A nanobody against a Planctomycetota acylphosphatase

The binder covers a patch of the acylphosphatase formed by two helices and the loop that follows the first of them. This surface mixes acidic and basic side chains with a few hydrophobic ones.

Target sequence: MFAVQVRYYGRVQGVGFRATARDTARGFKLGGWVRNEPDGTVLLHAQGPESEVEAFLADLHERMSRFITREERTSVAASDKFSSRFEILR

Starting nanobody (VHH): QVQLVESGGGLVQPGGSLRLSCAASGFLSSDYRMGWYRQAPGKQRELVARFLSEGRTYYADSVKGRFTISGDNAKNTVYLQMNSLKPEDTAVYYCNAFPGDYDPGLDDDDYWGQGTQVTVSS

Backbone model:
């Protein structure tokens, strides 16, 4: 089980980022979440088979690249309470 | 009840081409996302190509520009056109139908074909 968190910088809030992330995630065998952060960034967690997670992140980046100025990726431990779906968190 | 049957695999020289087909039988709702995986000896199965929403397609970096996924709705069939084949493309290729609402804790069933062998060697 592969798990990663990505923090997205740029004009990433108020541009449909979270909705696009959820829609994009539906095309891949993974779960996780995405939320807006108080500092203006977007934080995303993805967990699943490595090729699915990597494919999701590549597709999301392609769709949203014009809004992203920087990404910070961190490997994280996979969660035992893995969600059935990719969700938008508050 | 749903069966996916791959065909079109075989032995081919480097630089050659093959077209894989995947015919679905039984009822498969339009919500399913069709795609191709491969598994080389001693490696994990990896996603090669998949239809995505809004007419988008995904390709693994290792096959971009060489492989093309397409479909024929009238025949309930998905294809993978593989051009400029390399020895590292040698693998069993699997068709997959993914329901799009994945839950590893619940049995959200993918459908898998039995696989078709592709061997690229001189």
């Amino acid at each position: 089980m592969f798990a990663v968190q990505v923090r997205y910088y740029g004009r990433v809030q108020g541009v449909g980022f979270r909705a696009t992330a959820r829609d994009t995630a539906r095309g891949f065998k993974l779960g996780g979440w995405v939320r807006n952060e108080p500092d203006g960034t977007v934080l995303l967690h993805a967990q699943g088979p490595e090729s699915e997670v990597e494919a999701f992140l590549a597709d999301l980046h392609e769709r949203m690249s014009r809004f992203i100025t920087r990404e910070e990726r961190t490997s994280v431990a996979a969660s035992d309470k893995f969600s059935s779906r990719f969700e938008i968190l508050r | 009840q749903v069966q996916l049957v791959e065909s079109g695999g075989g032995l081919v020289q480097p630089g050659g081409s093959l077209r894989l087909s995947c015919a679905a039988s039984g009822f498969l709702s339009s919500d399913y996302r069709m795609g191709w995986y491969r598994q080389a000896p001693g490696k994990q199965r990896e996603l090669v190509a998949r239809f995505l929403s809004e007419g988008r397609t995904y390709y693994a970096d290792s096959v971009k520009g060489r492989f093309t996924i397409s479909g024929d709705n009238a025949k309930n069939t998905v294809y993978l056109q593989m051009n400029s084949l390399k020895p590292e493309d040698t693998a069993v290729y699997y068709c997959n139908a993914f329901p799009g609402d994945y839950d590893p804790g619940l049995d959200d069933d993918d459908y898998w074909g039995q696989g078709t062998q592709v061997t690229v060697s001189s």

Residues are numbered sequentially along each chain, not by an antibody scheme. All structures and binding effects here are computed, and experiments would be needed to confirm them.

At the start, binder Leu47, Leu52 and Phe98 gather around target Phe28, while binder Tyr37 and Arg50 engage target Glu52. Each variant is made from the running best and compared with it, and its mutations carry forward only if it takes that place.

Variant 1. G105N replaces a CDR3 glycine that has no lasting contact with the target. The change is predicted to leave affinity about the same. Asn105 finds no partner either, so the added amide seems to contribute little, and the starting design stays.

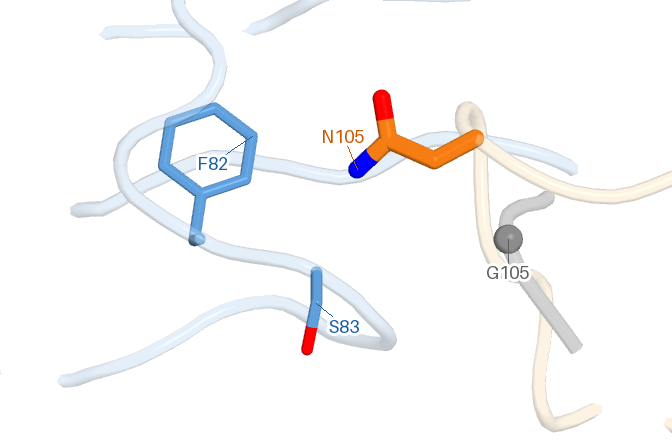
Close-up of G105N near target Phe82 and Ser83, with the old side chain in gray, the new one in orange and target residues in blue. Dashes in these pictures mark polar contacts in a single prediction; a bond that most other predictions lack is treated as absent in the text.

Variant 2. F98H/G100S/D103N/G105N alters CDR3, where Phe98 lies against target Gly27, Phe28 and Lys29, Gly100 grazes target Arg26, and Asp103 and Gly105 are free. Prediction places it below the running best. No reliable bound arrangement emerges. The smaller, more polar histidine may cover the patch poorly, but its effect is not isolated.

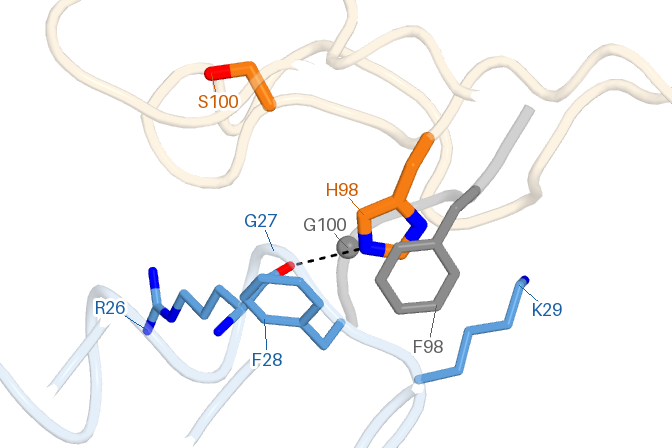
F98H/G100S with target Arg26, Gly27, Phe28 and Lys29.

Variant 3. Y58T/D110V removes a CDR2 ring resting on target Ala55 and a CDR3 salt bridge to target Lys29. The pair is expected to make the binder far less potent at binding. The model cannot place it with confidence, and either loss could be responsible.

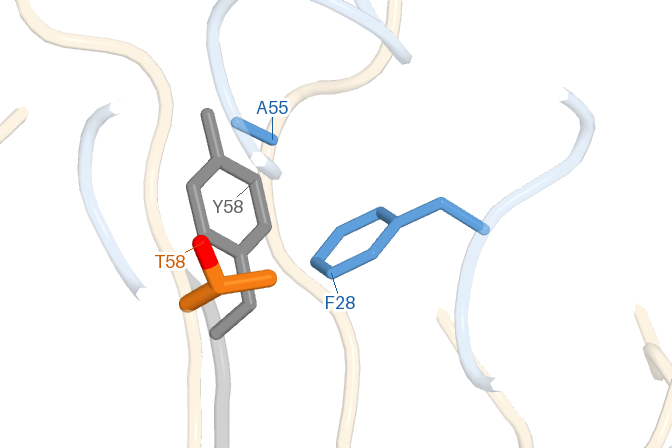
Y58T with target Phe28 and Ala55.

Variant 4. L106S exchanges a CDR3 leucine that makes no steady contact. The variant shows better predicted binding and becomes the running best. Ser106 also stays off the target, but binder Asp103 now leans on target Arg85. The benefit is probably indirect, with a small polar residue letting the loop settle differently.

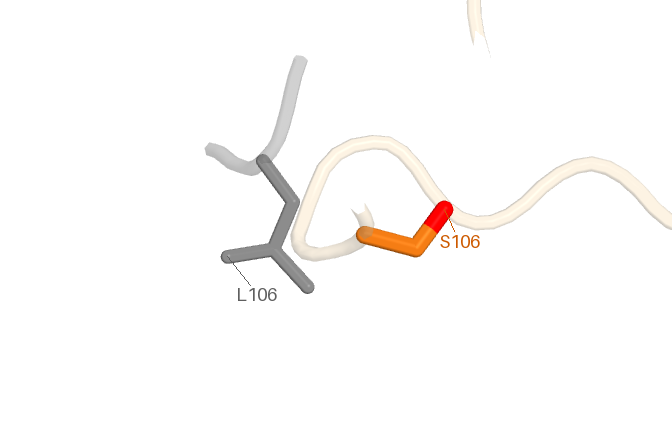
L106S, with the old binder laid onto the new pose and no target residue close enough to draw.

Variant 5. P104L replaces a CDR3 proline now nestled against target Ser84 and Arg85. The change lowers predicted affinity. Leu104 touches target Leu30 and Ser84, and binder Tyr102 loses a backbone hydrogen bond to target Arg26. In this version of the loop, leucine may gain too little to repay the loss of proline's rigidity.

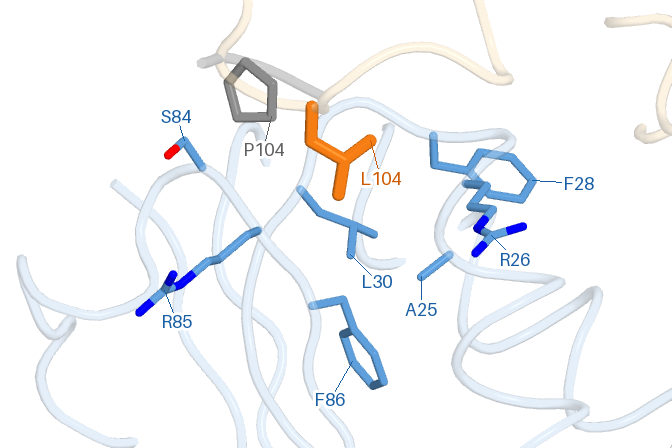
P104L with target Ala25, Arg26, Phe28, Leu30, Ser84, Arg85 and Phe86.

Variant 6. L52N/R56W/Y58F/D103S mostly alters CDR2. Leu52 contacts target Phe28 and Asp59, Arg56 pairs with Asp59 and lies against Arg63, and Tyr58 meets Ala55, while Asp103 in CDR3 touches Arg85. The computed result falls far below the running best. There is no dependable complex to inspect, but giving up hydrophobic cover and a salt bridge together is a plausible cause.

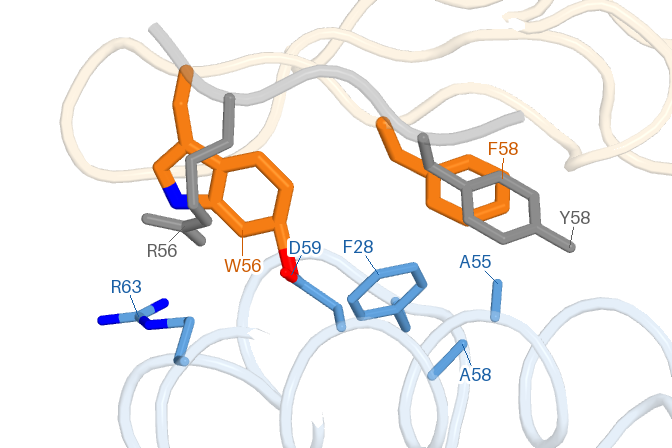
R56W/Y58F with target Phe28, Ala55, Ala58, Asp59 and Arg63.

Variant 7. N96D/G105S changes two CDR3 residues with no stable target contacts. It is predicted to make the binder more potent at binding, and it becomes the running best. Asp96 forms a salt bridge with target Lys29, despite sitting near the like-charged Glu52, and Ser105 makes a backbone hydrogen bond to target Ser83. Binder Arg33 and Tyr37 gain packing, while the Tyr102 backbone bond is lost. A second carboxylate beside the lysine is an attractive explanation, though either mutation could contribute.

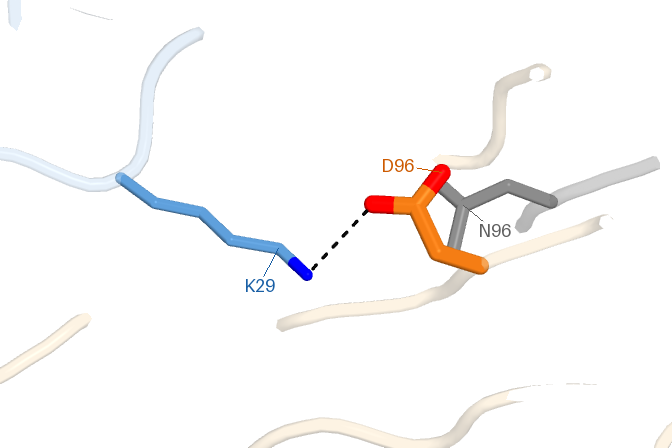
N96D with target Lys29.

Variant 8. S30D/T57S/P99D/P104L changes three noncontacting residues, in CDR1, CDR2 and CDR3 respectively, along with Pro104, which now rests on target Leu30, Ser83 and Ser84. The variant shows better modelled binding and takes over as the running best. Only Leu104 among the new residues reaches the target, fitting against Met1, Leu30, Gly31, Gln47, Gly48 and Ser84 and bonding to the Ser84 backbone. Binder Asp103 gains a hydrogen bond to target Ser84, while Ser105 loses its bond to Ser83. Since P104L alone fared worse in variant 5, the surrounding mutations probably help leucine reach this niche.

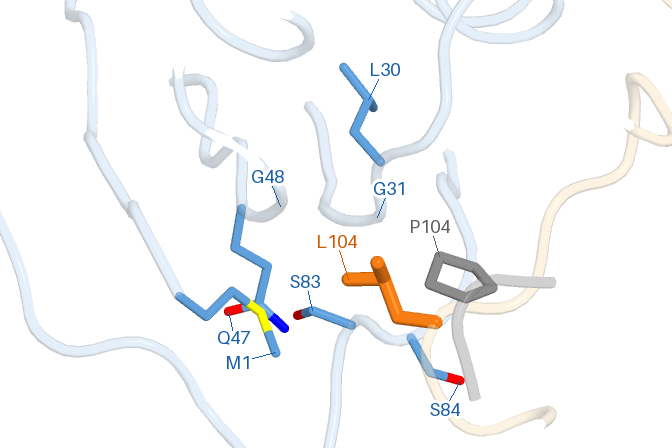
P104L with target Met1, Leu30, Gly31, Gln47, Gly48, Ser83 and Ser84.

Variant 9. L52S/Y58F alters Leu52, which covers target Gly27 and Phe28, and Tyr58, which meets Phe28 and Ala55. Predicted affinity decreases. Phe58 keeps the tyrosine's contacts, but Ser52 only brushes target Asp59. Binder Arg50 loses its hydrogen bond to target Gly27, although binder Ser53 gains one to Asp23. The missing leucine is the likelier cause, since serine offers little hydrophobic surface.

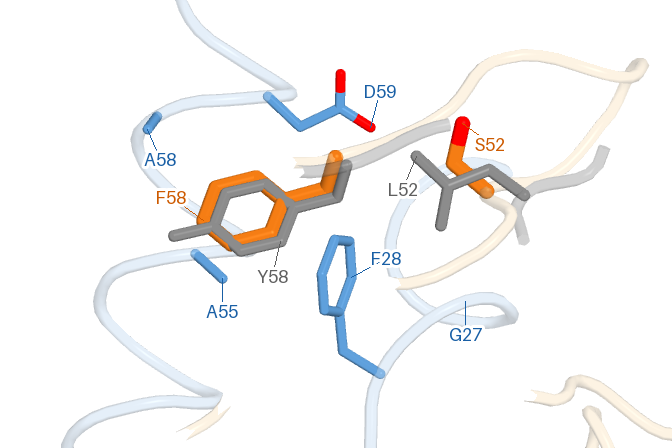
L52S/Y58F with target Gly27, Phe28, Ala55, Ala58 and Asp59.

Variant 10. S53F/R56K/G100A/Y102L replaces Ser53 and Gly100, which graze target Asp23 and Arg26 respectively, Arg56, which pairs with Asp59, and Tyr102, which lies on Lys29. Prediction puts it far below the running best. Phe53 and Ala100 contact target Arg26, but Leu102 disengages, and Lys56 loses the salt bridge while staying near the positive Arg63. Binder Asp101 switches from target Arg85 to Arg26. The new contacts apparently cannot replace the old.

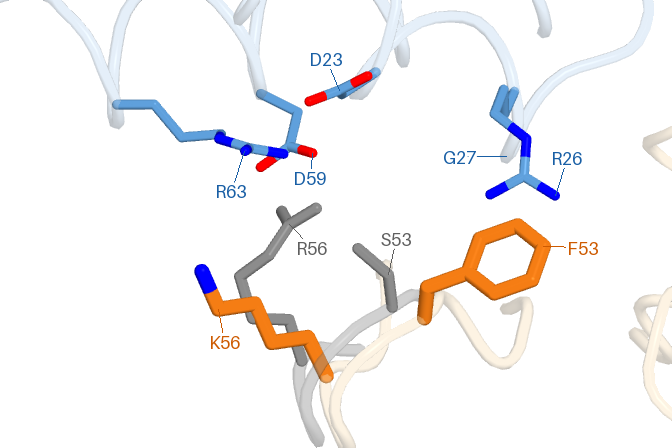
S53F/R56K with target Asp23, Arg26, Gly27, Asp59 and Arg63.

Variant 11. D31E/S53T/R56N/Y102M again removes the Arg56 salt bridge and the Tyr102 ring, and changes Asp31 and Ser53, which lightly touch target Arg26 and Asp23. The binder is expected to be much less potent at binding. Met102 skims target Ser84, and the other new residues make no steady contact. Binder Asp101 again abandons target Arg85, hinting that Tyr102 helps position CDR3.

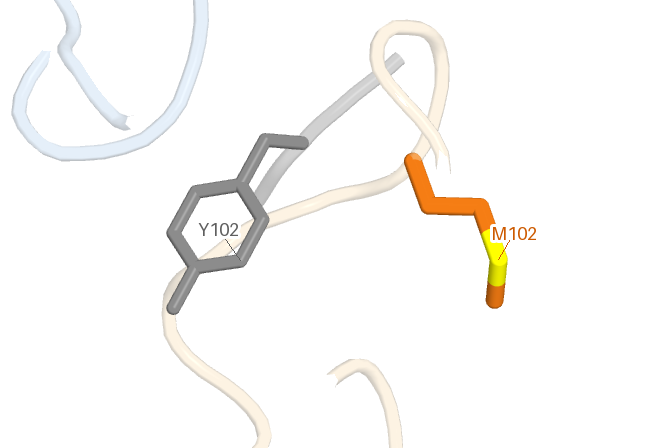
Y102M, with the old binder laid onto the new pose and no target residue close enough to draw.

Variant 12. D31E/R50G/Y102V/L104K combines changes at Asp31 and Tyr102, beside target Arg26 and Lys29, with replacement of Leu104 in its niche and of Arg50 in CDR2, which bonds to target Glu52 and the Gly27 backbone. The variant shows far poorer predicted binding. Its placement is uncertain. Glycine cannot make the arginine's side-chain bonds, and lysine probably suits the uncharged niche badly.

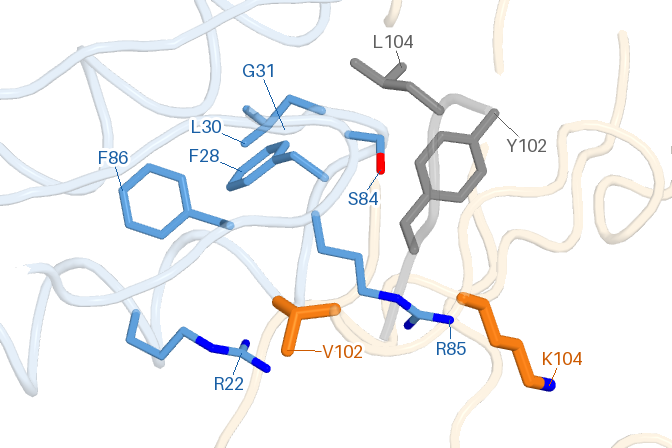
Y102V/L104K, laid onto the earlier design's pose, with target Arg22, Phe28, Leu30, Gly31, Ser84, Arg85 and Phe86.

Variant 13. F98W/D103L/L104I/D110L alters Phe98 over target Gly27 to Lys29, Leu104 in its niche, and Asp103 and Asp110, which pair with target Arg85 and Lys29. Computed affinity drops sharply. Trp98 preserves the ring's contacts, but both salt bridges vanish, and Ile104 leaves the niche and merely grazes target Lys29. Lost charges and isoleucine's branching close to the backbone may both matter.

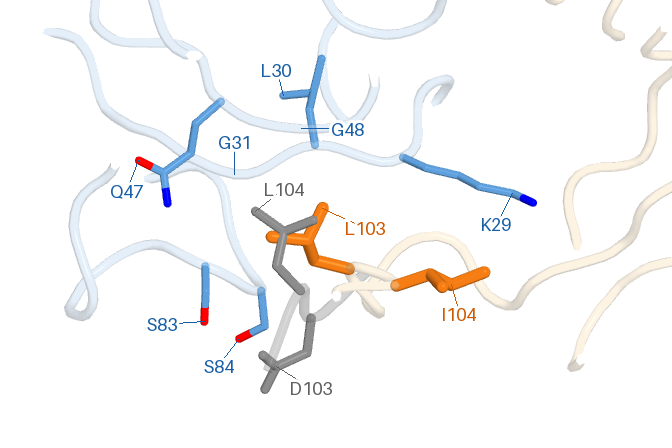
D103L/L104I, with the old binder laid onto the new pose, beside target Lys29, Leu30, Gly31, Gln47, Gly48, Ser83 and Ser84.

Variant 14. R33T/R50N/F98L/G100K changes Arg33 in CDR1, Arg50 and Phe98, which all contact target Gly27, plus Gly100 beside target Arg26. The model ranks it far below the running best. No trustworthy complex results. Shortening several central side chains while adding a positive charge near an arginine could explain this, but the effects cannot be separated.

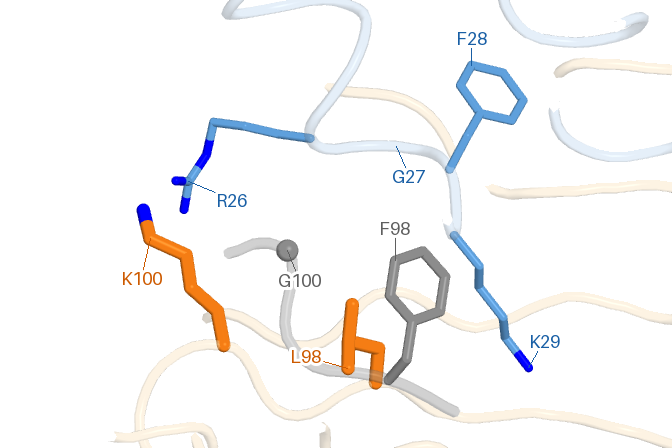
F98L/G100K, laid onto the earlier design's pose, with target Arg26, Gly27, Phe28 and Lys29.

Variant 15. Y102F/L104W removes the hydroxyl from the ring on target Lys29 and enlarges the leucine beside target Leu30 and Gly48. It is predicted to make the binder less potent at binding. Phe102 loses contact, and Trp104 keeps the backbone bond to target Ser84 but shifts onto Lys29, Leu30 and Pro49. Binder Asp101 releases target Arg85. Tryptophan may be too bulky for the niche.

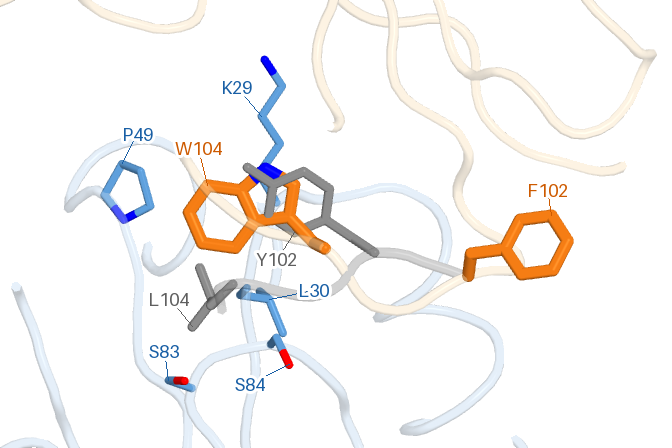
Y102F/L104W, with the old binder laid onto the new pose, beside target Lys29, Leu30, Pro49, Ser83 and Ser84.

Variant 16. R50F replaces only the arginine that links target Glu52 and the Gly27 backbone while lying near Lys29. The variant shows much poorer modelled binding. Phe50 makes just a glancing contact with target Gly27. This single change suggests that the arginine's salt bridge and hydrogen bond far outweigh any repulsion from the nearby lysine.

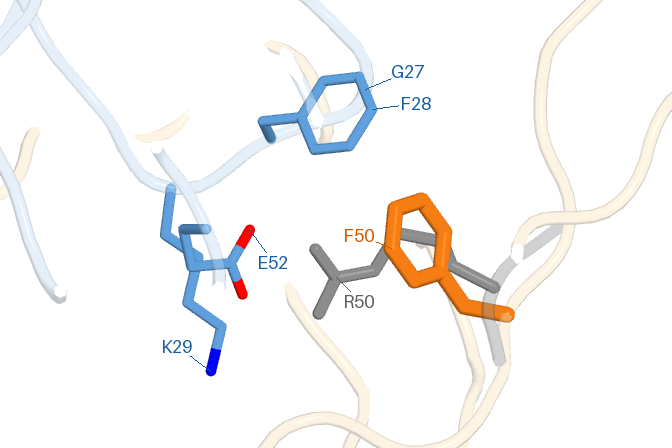
R50F with target Gly27, Phe28, Lys29 and Glu52.

Variant 17. R50Y/F98Y replaces the same arginine and adds a hydroxyl to the ring over target Gly27 to Lys29. Predicted affinity falls steeply. The binder has no convincing placement. Tyrosine can donate a hydrogen bond but cannot supply arginine's charge, so position 50 may account for the result, leaving F98Y hard to judge.

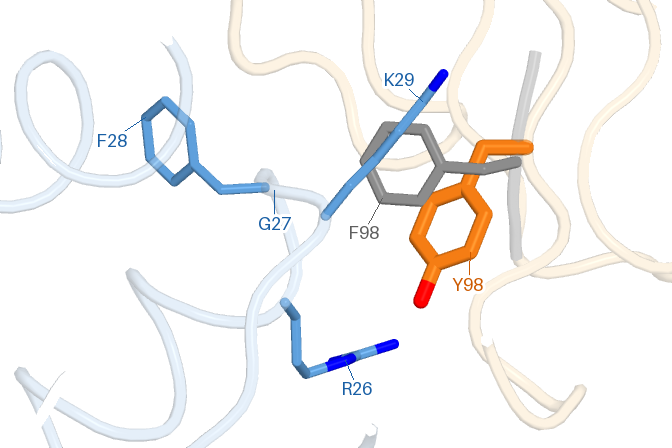
F98Y with target Arg26, Gly27, Phe28 and Lys29.

Variant 18. R33Y/D96Q changes Arg33, which rests on target Gly27 near the like-charged Arg26, and Asp96, which pairs with target Lys29. Its computed standing is far below the running best. Tyr33 lies against target Arg26 and Gly27, but Gln96 scarcely reaches Lys29, and binder Leu52 loses contact with Gly27. The lost salt bridge probably costs more than relieving like-charge pairs returns.

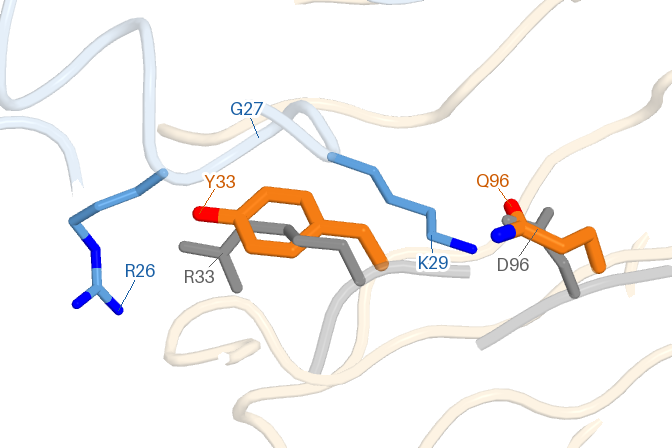
R33Y/D96Q with target Arg26, Gly27 and Lys29.

Variant 19. G100I/D103E/L104F/S105T alters Gly100 beside target Arg26, Asp103 bonded to Ser84 and Arg85, Leu104 in its niche, and Ser105 skimming Ser84. The binder is expected to be far less potent at binding. Ile100 contacts target Arg26, Thr105 brushes Ser83, and Phe104 keeps much of the niche but loses the backbone bond to Ser84. Glu103 retains the charge but not the salt bridge, suggesting that this loop depends on precise geometry.

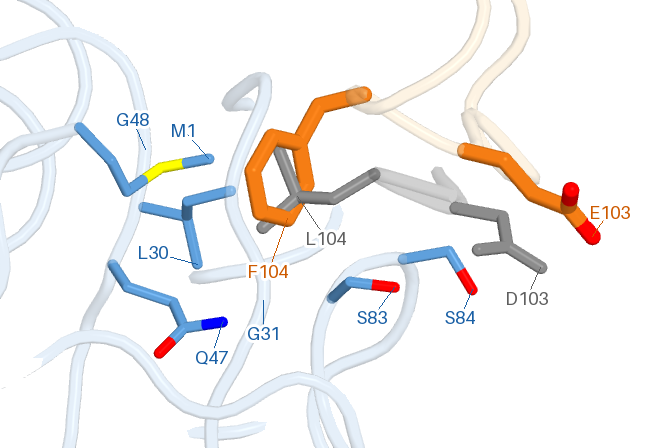
D103E/L104F with target Met1, Leu30, Gly31, Gln47, Gly48, Ser83 and Ser84.

The best design overall is variant 8, which carries S30D/T57S/N96D/P99D/P104L/G105S/L106S. It is predicted to bind far better than the start, with a confidently modelled interface.

Final sequence: QVQLVESGGGLVQPGGSLRLSCAASGFLSDDYRMGWYRQAPGKQRELVARFLSEGRSYYADSVKGRFTISGDNAKNTVYLQMNSLKPEDTAVYYCDAFDGDYDLSSDDDDYWGQGTQVTVSS

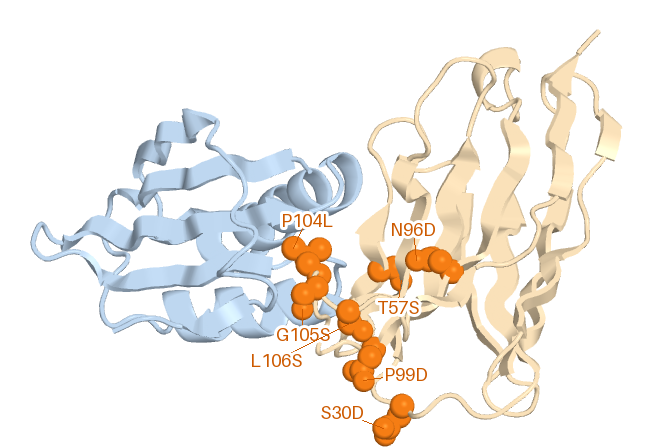
The final complex, with the target in pale blue, the binder in pale orange and side chains that differ from the start as orange spheres.

The predictions favor a binder that covers target Gly27 and Phe28 with hydrophobic side chains, here Leu47, Leu52, Tyr58 and Phe98, and surrounds that patch with matched charges. The clearest case is binder Arg50, which reaches both target Glu52 and the Gly27 backbone. With support only from combined mutations, they also favor binder Arg56 opposite target Asp59, binder Asp96, Asp110 and Tyr102 around target Lys29, and binder Asp101 and Asp103 beside target Arg85.

At binder position 104, they favor leucine in the niche by target Leu30 and Gly48, but only with the accompanying changes, and a nearby serine at 106 appears to help indirectly. They argue against replacing Arg50, making position 52 polar, neutralizing the paired aspartates, or swapping Leu104 for a charged, β-branched or aromatic residue. Extra packing on target Arg26 appears only in variants predicted to bind worse, so it seems a poor trade for these contacts.